# Fitting a nanobody to a helix, a loop and a strand

The site on this DUF6953 family protein from Acinetobacter poses a problem of mixed chemistry. A helix offers nonpolar patches flanked by glutamates, while the neighboring loop and strands mix hydrophobic side chains with polar groups. A binder has to cover the greasy surface without leaving buried charges or backbone groups unpartnered.

Target sequence: MIQALIARLTSHLAYYKLLNHEELIGILCIEYESAYVTINDQGNQVIDKKLLKAFKKITETTVVWDRAQRAWRLREEHDLVGSRMQ

Starting nanobody: QVQLQESGGGLVQAGGSLRLSCAASGSIGSGYILTWYRQAPGKQREWVATMLSDTRMKYASSVEGRFTLSRDNAKNTVYLQMNSLKPEDTAVYYCNLFYRFAKYWGQGTQVTVSS

Predicted starting complex, target first:
């Protein structure tokens, strides 16, 4: 399941160029019966750390976190080398 | 756009039961998260229960074992069955819907539990 989810998320990035946390939760809810989504004691939606860790590991060289857009995006040539945070 | 309407609140004696409804108007599918919150006067809003899917529900510890979520997909309605009610359950109950990247709020329904 988790590898298929990462492939789906990567396809979203390849097509739409951005993936924020709300979009990630939305995909999980619509297509995967809310797999890896839970609620904390304050009622906030959270994504299971195992999914995030696996996503970050598989996309280590190809995806960065864009701070201004608060979203994942594909790495570009001008991005800082060796940094996932941009 | 989705509009939510809570109903089913009222006055009940301690130990009694109520069933709240959160009905969604508009076009929605089944891939949503629905959460009940409650807020008593002078207190912060607190989480009560969340329907994550047809088979996955989570409850705050203060209500677990007493409150039960269910839904009727044909009516786009989620129910909160509240049993063994206590005076501390007195609050305005709000439903919140997360669907397709957006959150929607109902206007709330009053629940009053007398001792």
């Amino acid at each position: 399941m988790i590898q298929a989810l990462i492939a789906r998320l990567t396809s979203h990035l390849a097509y739409y160029k951005l993936l924020n946390h709300e979009e990630l939760i939305g995909i999980l809810c619509i297509e995967y019966e809310s797999a890896y989504v839970t609620i904390n004691d304050q009622g906030n939606q959270v994504i299971d750390k195992k999914l995030l860790k696996a996503f970050k590991k598989i996309t280590e060289t190809t995806v960065v976190w864009d701070r201004a857009q608060r979203a994942w995006r594909l790495r570009e040539e001008h991005d800082l080398v060796g940094s996932r945070m941009q | 756009q989705v509009q939510l309407q809570e109903s089913g609140g009222g006055l009940v004696q301690a130990g009694g039961s109520l069933r709240l409804s959160c009905a969604a108007s508009g076009s929605i599918g089944s891939g949503y998260i629905l959460t009940w919150y409650r807020q008593a006067p002078g207190k912060q809003r607190e989480w009560v229960a969340t329907m994550l899917s047809d088979t996955r529900m989570k409850y705050a510890s203060s209500v677990e074992g007493r409150f039960t979520l269910s839904r009727d997909n044909a009516k786009n309605t989620v129910y909160l069955q509240m049993n063994s009610l206590k005076p501390e359950d007195t609050a305005v109950y709000y439903c919140n819907l997360f669907y397709r990247f957006a959150k929607y709020w109902g206007q709330g329904t009053q629940v009053t539990v007398s001792s």

Numbering is sequential along each chain, without an antibody scheme. All structures are computed, and each change in binding reflects how a structure prediction model rates the interface, with nothing measured. Each step modifies the parent, the best design so far, and its substitutions are kept only if predicted binding improves.

## The center of the site and its neighboring loop

Step 1 is I33V/S53D/F98L. The binder's Ile33 rests against target Cys29 and Gln45, Ser53 grazes target Glu33, and Phe98 covers target Glu22, Ile25, Gly26 and Gln45. The variant is predicted to bind much more weakly, and the model cannot place it reliably. Shrinking two hydrophobic side chains may leave gaps, and the new aspartate may repel Glu33.

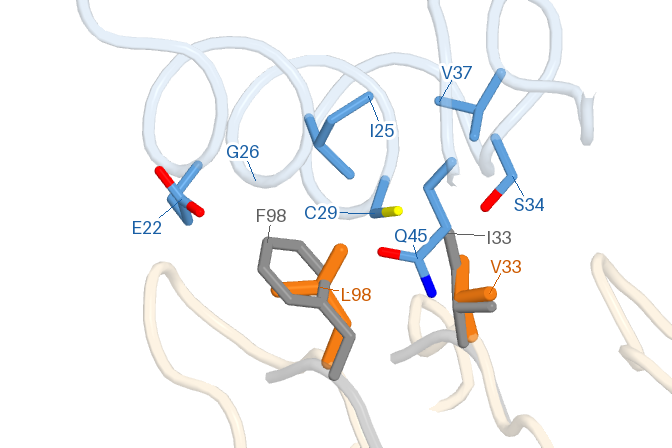
F98L and I33V near target Ile25, Gly26, Cys29 and Gln45, with old side chains gray, new ones orange and target residues blue. Each close-up shows one of several predicted models, with close polar atoms joined by dashes; the text goes by what most predictions agree on, which may be fewer bonds.

Step 2 is G31Y/L52I. Binder Gly31 lies at the edge of target Cys29 and Ile30, while Leu52 contacts target Thr38 and Ile39 and hydrogen-bonds through its backbone to Ser34. Predicted affinity increases, and this variant becomes the parent. Tyr31 reaches lightly toward Glu33, Ile52 keeps the Ser34 bond and Ile39 contact, and binder Phe101 now meets target Ile30. Better coverage of the helix may explain the gain, though neither substitution can be credited alone.

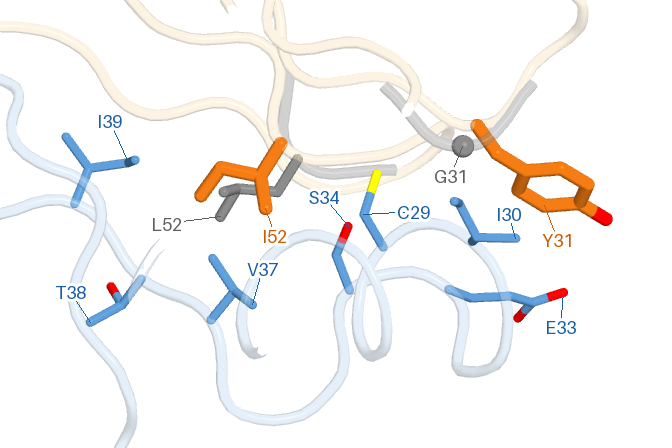
L52I and G31Y with target Cys29, Ile30, Glu33, Ser34 and Ile39.

## The strand edge and the end of the helix

Step 3, I52W/R56T/K58Y, alters CDR2. Binder Ile52 touches target Ser34 and Ile39, Arg56 hydrogen-bonds to the backbone of target Ser34 and Val37, and Lys58 bonds to target Thr38. Computed binding goes down sharply, leaving no dependable pose. Threonine probably cannot reach arginine's partners, and the new aromatic rings may crowd the strand.

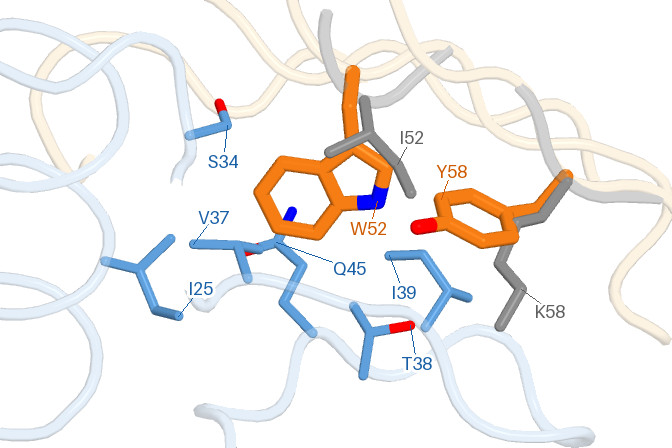
I52W and K58Y, laid onto the parent's pose, beside target Ser34, Val37, Thr38 and Ile39.

Step 4 is Y31F/I33Y/R56L. Binder Tyr31 brushes target Cys29, Ile30 and Glu33, Ile33 sits against Cys29 and Gln45, and Arg56 bonds to the target backbone. The combination is predicted to weaken binding greatly, and its placement is uncertain. Leucine has no side-chain hydrogen-bond donor, and tyrosine may be too large for binder position 33.

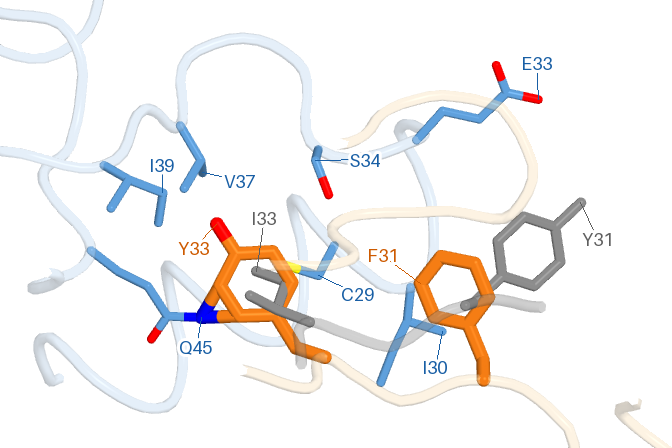
I33Y and Y31F near target Cys29, Ile30, Glu33 and Gln45.

Step 5 brings Y31I/T50W/S53H. Binder Thr50 contacts target Ile39, while Tyr31 and Ser53 both skim target Glu33. Predicted affinity decreases. Ile31 meets target Cys29, Trp50 spreads over Val37, Thr38 and Ile39, and His53 touches Cys29 and bonds to Ser34. However, binder Ile52 loses its backbone bond to Ser34, and framework Trp47 leaves target Asp41 and Gln42. The added bulk may shift the binder, so extra contact need not mean a better fit.

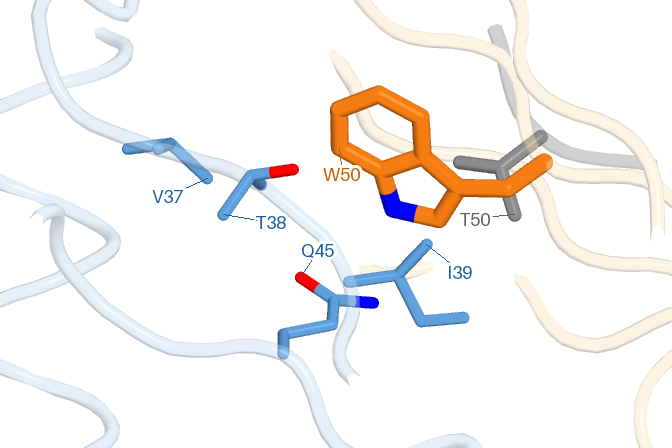
T50W beside target Val37, Thr38, Ile39 and Gln45.

Step 6 pairs I33L/F101G. Binder Ile33 contacts target Cys29 and Gln45, and Phe101 lies across target Glu23, Gly26 and Ile30. This design is predicted to bind more weakly. Leu33 keeps the same partners, but Gly101 hardly reaches the helix, and binder Tyr37 loses its hydrogen bond to the backbone of target Gly43. Although binder Tyr31 and Arg100 settle closer to the target, they apparently cannot replace the missing ring.

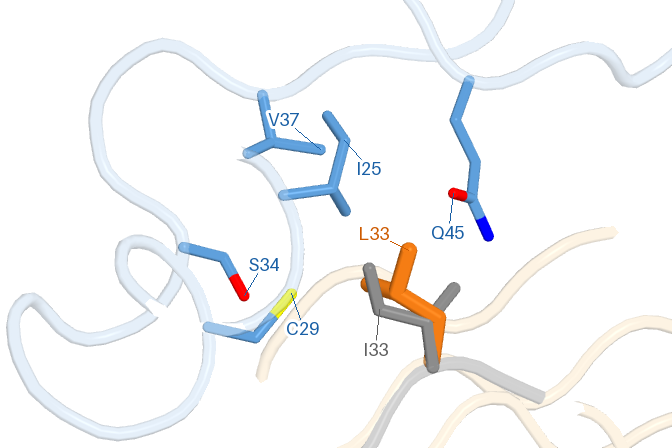
I33L with target Ile25, Cys29, Val37 and Gln45.

Step 7, R56Q/F101D, replaces the binder arginine that bonds to target Ser34 and Val37 and the phenylalanine that covers target Gly26. Computed binding goes down. Gln56 stays near the loop without those bonds, and Asp101 only grazes target Glu22. Glutamine is probably too short, and aspartate is an unlikely partner for an acidic helix.

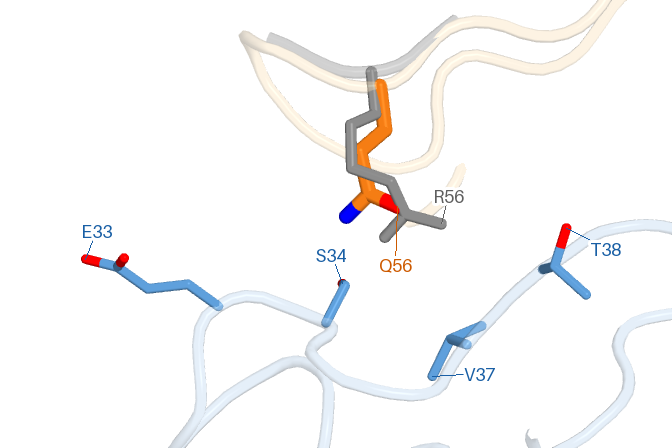
R56Q near target Glu33, Ser34, Val37 and Thr38.

Step 8 is Y31F/I52L. Binder Tyr31 lightly touches target Cys29, Ile30 and Glu33, and Ile52 meets target Ser34 and Ile39. The pair is predicted to diminish binding substantially. Phe31 lies against Ile30 and Glu33, Leu52 keeps the Ser34 bond and adds Val37, and binder Phe98 slips off target Gln45. These modest shifts do not explain so large a drop.

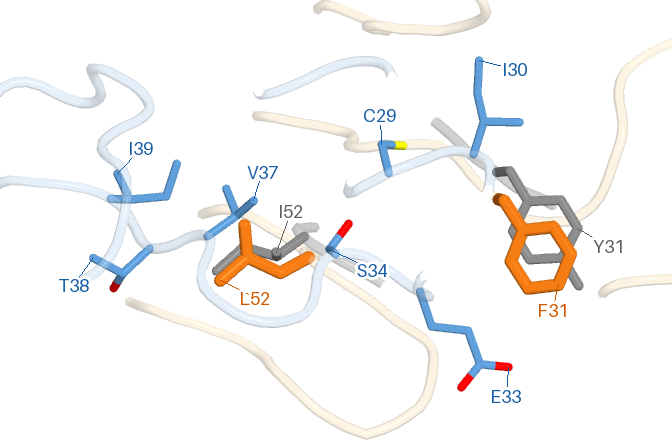
I52L and Y31F with target Ile30, Glu33, Ser34, Val37 and Ile39.

In step 9, Y31E/R56F, the binder gives up the tyrosine near target Ile30 and Glu33 and the arginine bonded to target Ser34 and Val37. Predicted affinity falls. Glu31 contacts Ile30 and Phe56 leans on target Thr38, but the arginine's hydrogen bonds are gone. Their loss, and a negative charge near Glu33, could both contribute.

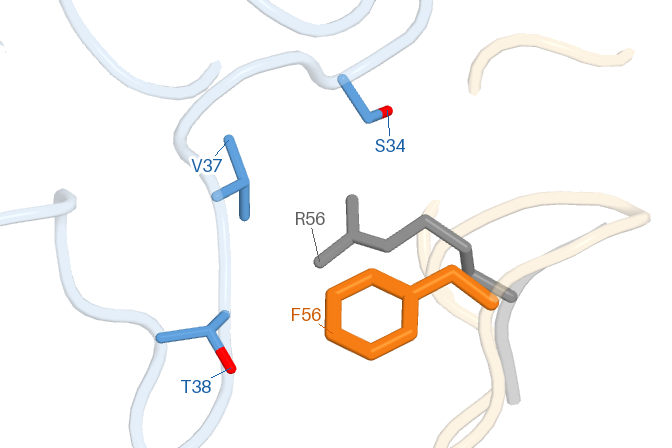
R56F beside target Ser34, Val37 and Thr38.

## The helix face and the surface beside Gln45

Step 10 is F98L/F101H. These binder phenylalanines flank target Gly26, with Phe98 toward Ile25 and Phe101 toward Ile30. The variant is predicted to bind far more weakly and has no trustworthy pose. A glycine leaves a flat patch on a helix, which phenyl rings may cover better than branched leucine or polar histidine.

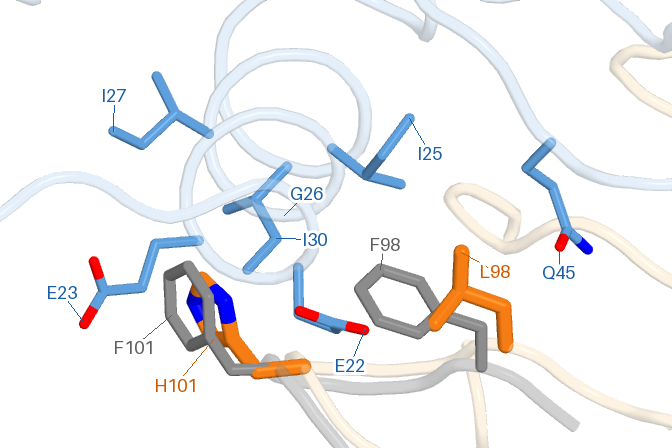
F101H and F98L along target Glu22, Glu23, Ile25, Gly26 and Ile30.

Step 11, I33F/F101G, changes the binder's contact with target Cys29 and Gln45 and its ring over Glu23, Gly26 and Ile30. Computed binding drops steeply, and the model finds no convincing arrangement. This variant differs from that of step 6 only in having phenylalanine instead of leucine at binder position 33. That position therefore seems to accommodate an aliphatic side chain better than a ring.

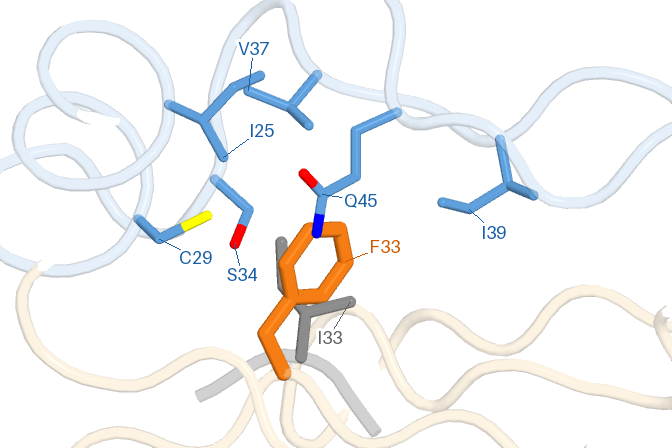
I33F among target Ile25, Cys29, Val37 and Gln45.

Step 12 is T50V/F98D. Binder Thr50 touches target Ile39, and Phe98 spans target Glu22, Ile25, Gly26 and Gln45. Predicted affinity decreases greatly, with the docking left uncertain. Valine is close to threonine in shape, so suspicion falls on aspartate, which would put a charge beside both nonpolar Ile25 and acidic Glu22.

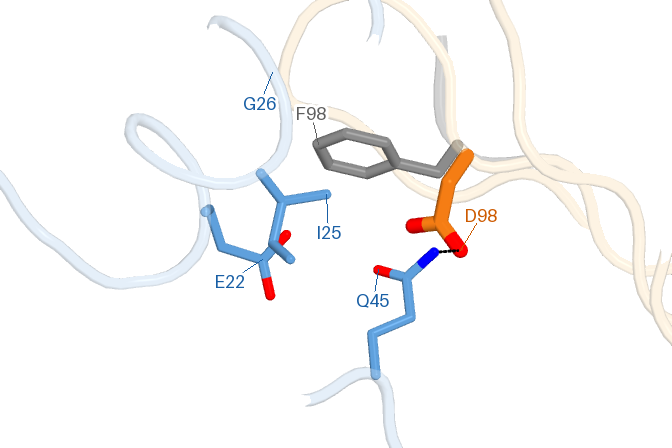
F98D near target Glu22, Ile25, Gly26 and Gln45.

Step 13 combines R56Q/F98T, replacing the binder's donor to the target loop backbone and its ring beside target Ile25. It is predicted to weaken binding severely. Gln56 again fails to make arginine's bonds, and Thr98 hydrogen-bonds to target Gln45 but leaves the helix. Binder Tyr37 also loses its bond to target Gly43. Step 7 shares R56Q and suffers less, suggesting that binder position 98 is more sensitive than position 101.

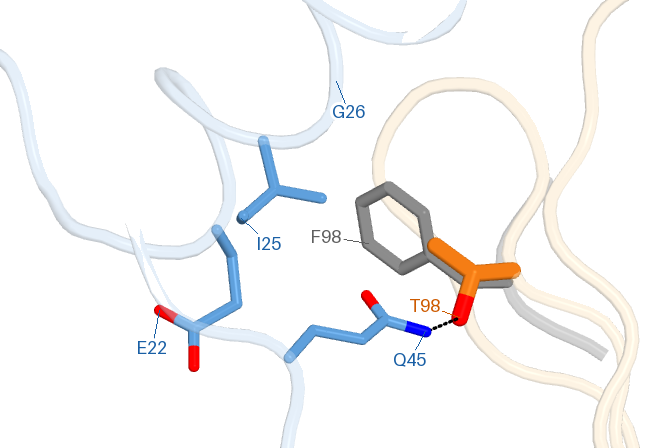
F98T with target Glu22, Ile25, Gly26 and Gln45.

Step 14, F98I/F101W, exchanges both binder rings around target Gly26 for other hydrophobic groups. Computed binding goes down by a wide margin, and no reliable complex emerges. Hydrophobicity alone seems insufficient, since isoleucine lacks a flat face and tryptophan may need more room.

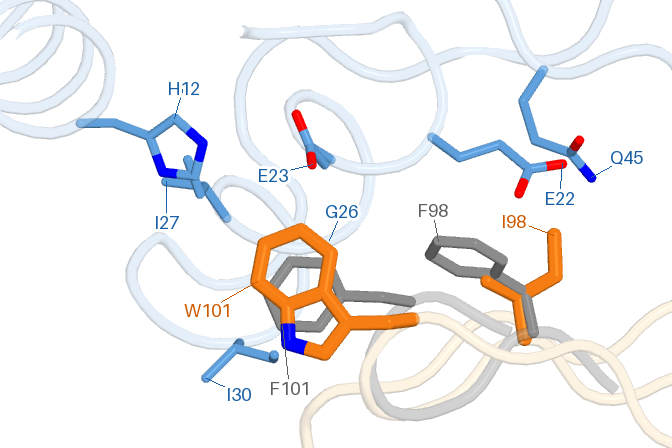
F101W and F98I near target Glu22, Glu23, Gly26, Ile27 and Ile30.

Step 15 is Y31W/F98W/F101V. Binder Tyr31 skirts target Cys29, Ile30 and Glu33, while the phenylalanines cover the helix around Gly26. The substitutions are predicted to diminish binding strongly, and the pose is unresolved. Enlarging position 98 while shrinking position 101 may spoil the fit too, although Trp31 clouds the reading.

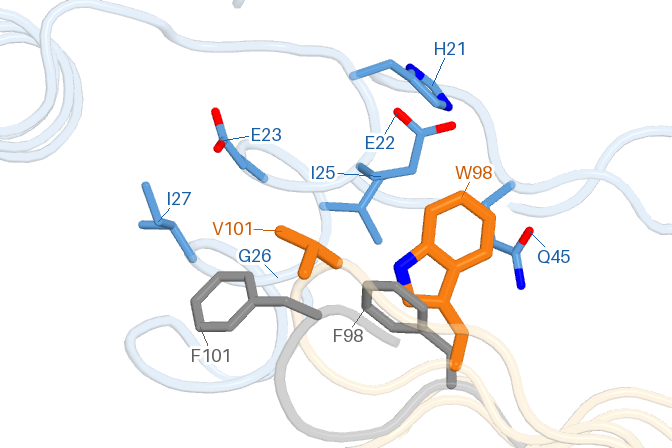
F98W and F101V beside target Glu22, Glu23, Ile25, Gly26 and Gln45.

Step 16 is I33P/R56T. Binder Ile33 meets target Cys29 and Gln45, and Arg56 bonds to target Ser34 and Val37. The design is predicted to bind much more weakly, with no settled position on the target. Proline may distort the end of CDR1, and threonine is probably too short to reach the target backbone.

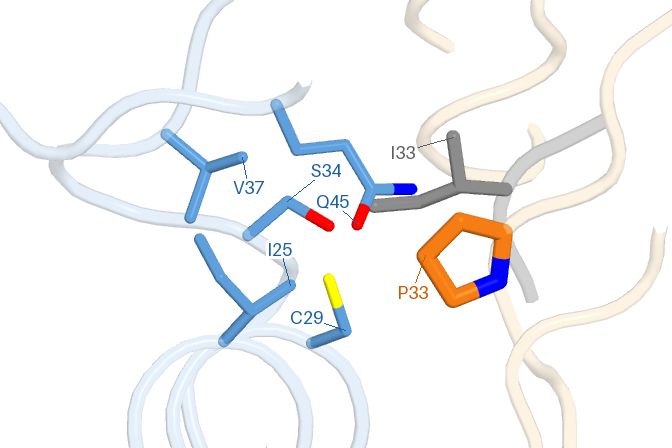
I33P near target Ile25, Cys29, Val37 and Gln45.

## The rim around Ile30 and the patch at Ile39

Step 17 is Y31R/Y32N/R100F. All these binder residues make only glancing contact: Tyr31 with target Cys29, Ile30 and Glu33, Tyr32 with Cys29, and Arg100 with Ile30. The set is predicted to boost binding and becomes the parent. Arg31 contacts Ile30, hydrogen-bonds to its backbone and forms a salt bridge with Glu33. Phe100 also rests against Ile30, while Asn32 stays peripheral. A cation at the acidic end of the helix and a ring on the isoleucine both make chemical sense, though their contributions cannot be separated.

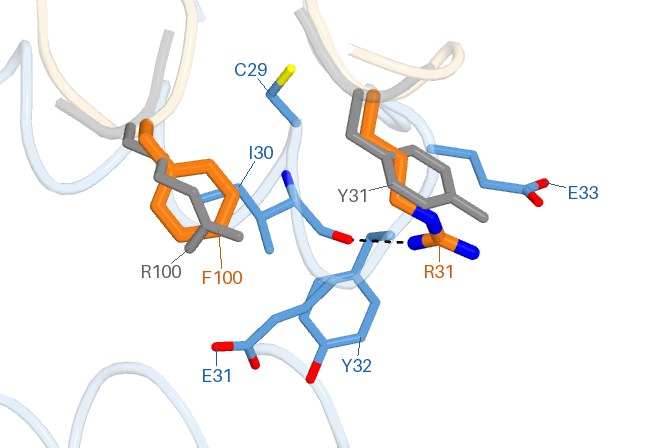
Y31R and R100F with target Cys29, Ile30, Glu31 and Glu33.

Step 18 is T50I/K103H. Binder Thr50 contacts target Ile39, and Lys103 has no consistent partner. Computed binding goes up, and both substitutions are kept. Ile50 stays against Ile39, His103 brushes target Glu22 and Gln45, and binder Tyr37 moves closer to target Gly43. Meanwhile, binder Trp47 leaves target Asp41 and Gln42, and Ile52 leaves Ile39. Isoleucine plausibly suits Ile39 better than polar threonine does, but histidine may share the credit.

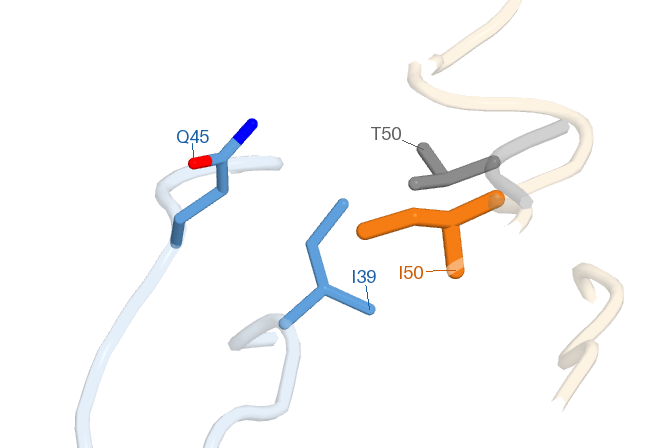
T50I beside target Ile39 and Gln45.

## What the target asks of a binder

The best design overall comes from step 18 and carries G31R/Y32N/T50I/L52I/R100F/K103H relative to the start. It has a confidently modelled interface and is predicted to bind much more tightly than the starting nanobody.

Final nanobody: QVQLQESGGGLVQAGGSLRLSCAASGSIGSRNILTWYRQAPGKQREWVAIMISDTRMKYASSVEGRFTLSRDNAKNTVYLQMNSLKPEDTAVYYCNLFYFFAHYWGQGTQVTVSS

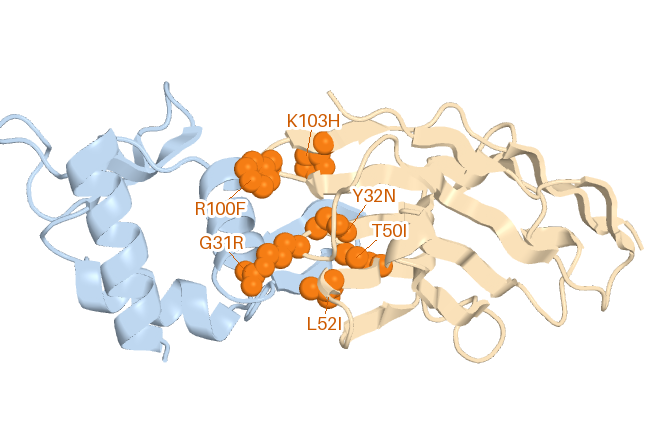
The final complex, with the target pale blue, the binder pale orange and side chains that differ from the start as orange spheres.

Because the substitutions come in groups, most preferences at single positions are inferences. On the target helix, the predictions favor phenylalanines at binder positions 98 and 101 around Gly26, with another at 100 against Ile30. Every variant that replaces Phe98 shows a large predicted loss. Between target Cys29 and Gln45, they favor isoleucine at binder position 33.

Along the strand, they favor isoleucines at binder positions 50 and 52, against target Ile39 and Val37 respectively. The framework also takes part, with Trp47 on target Ile39 and Gly43, and Tyr37 bonded to the Gly43 backbone.

Around this nonpolar center, the predictions favor long, positively charged hydrogen-bond donors. Binder Arg56 reaches the backbone of target Ser34 and Val37, Lys58 reaches Thr38, and Arg31 reaches the backbone of Ile30. The salt bridge from Arg31 to target Glu33 is less certain, as it does not appear in the final model.

The predictions argue against acidic residues facing the target's glutamates, rings or proline at binder position 33, tryptophan at 50 or 52, and changes that give up the CDR3 phenylalanines or the backbone bonds made by Arg56.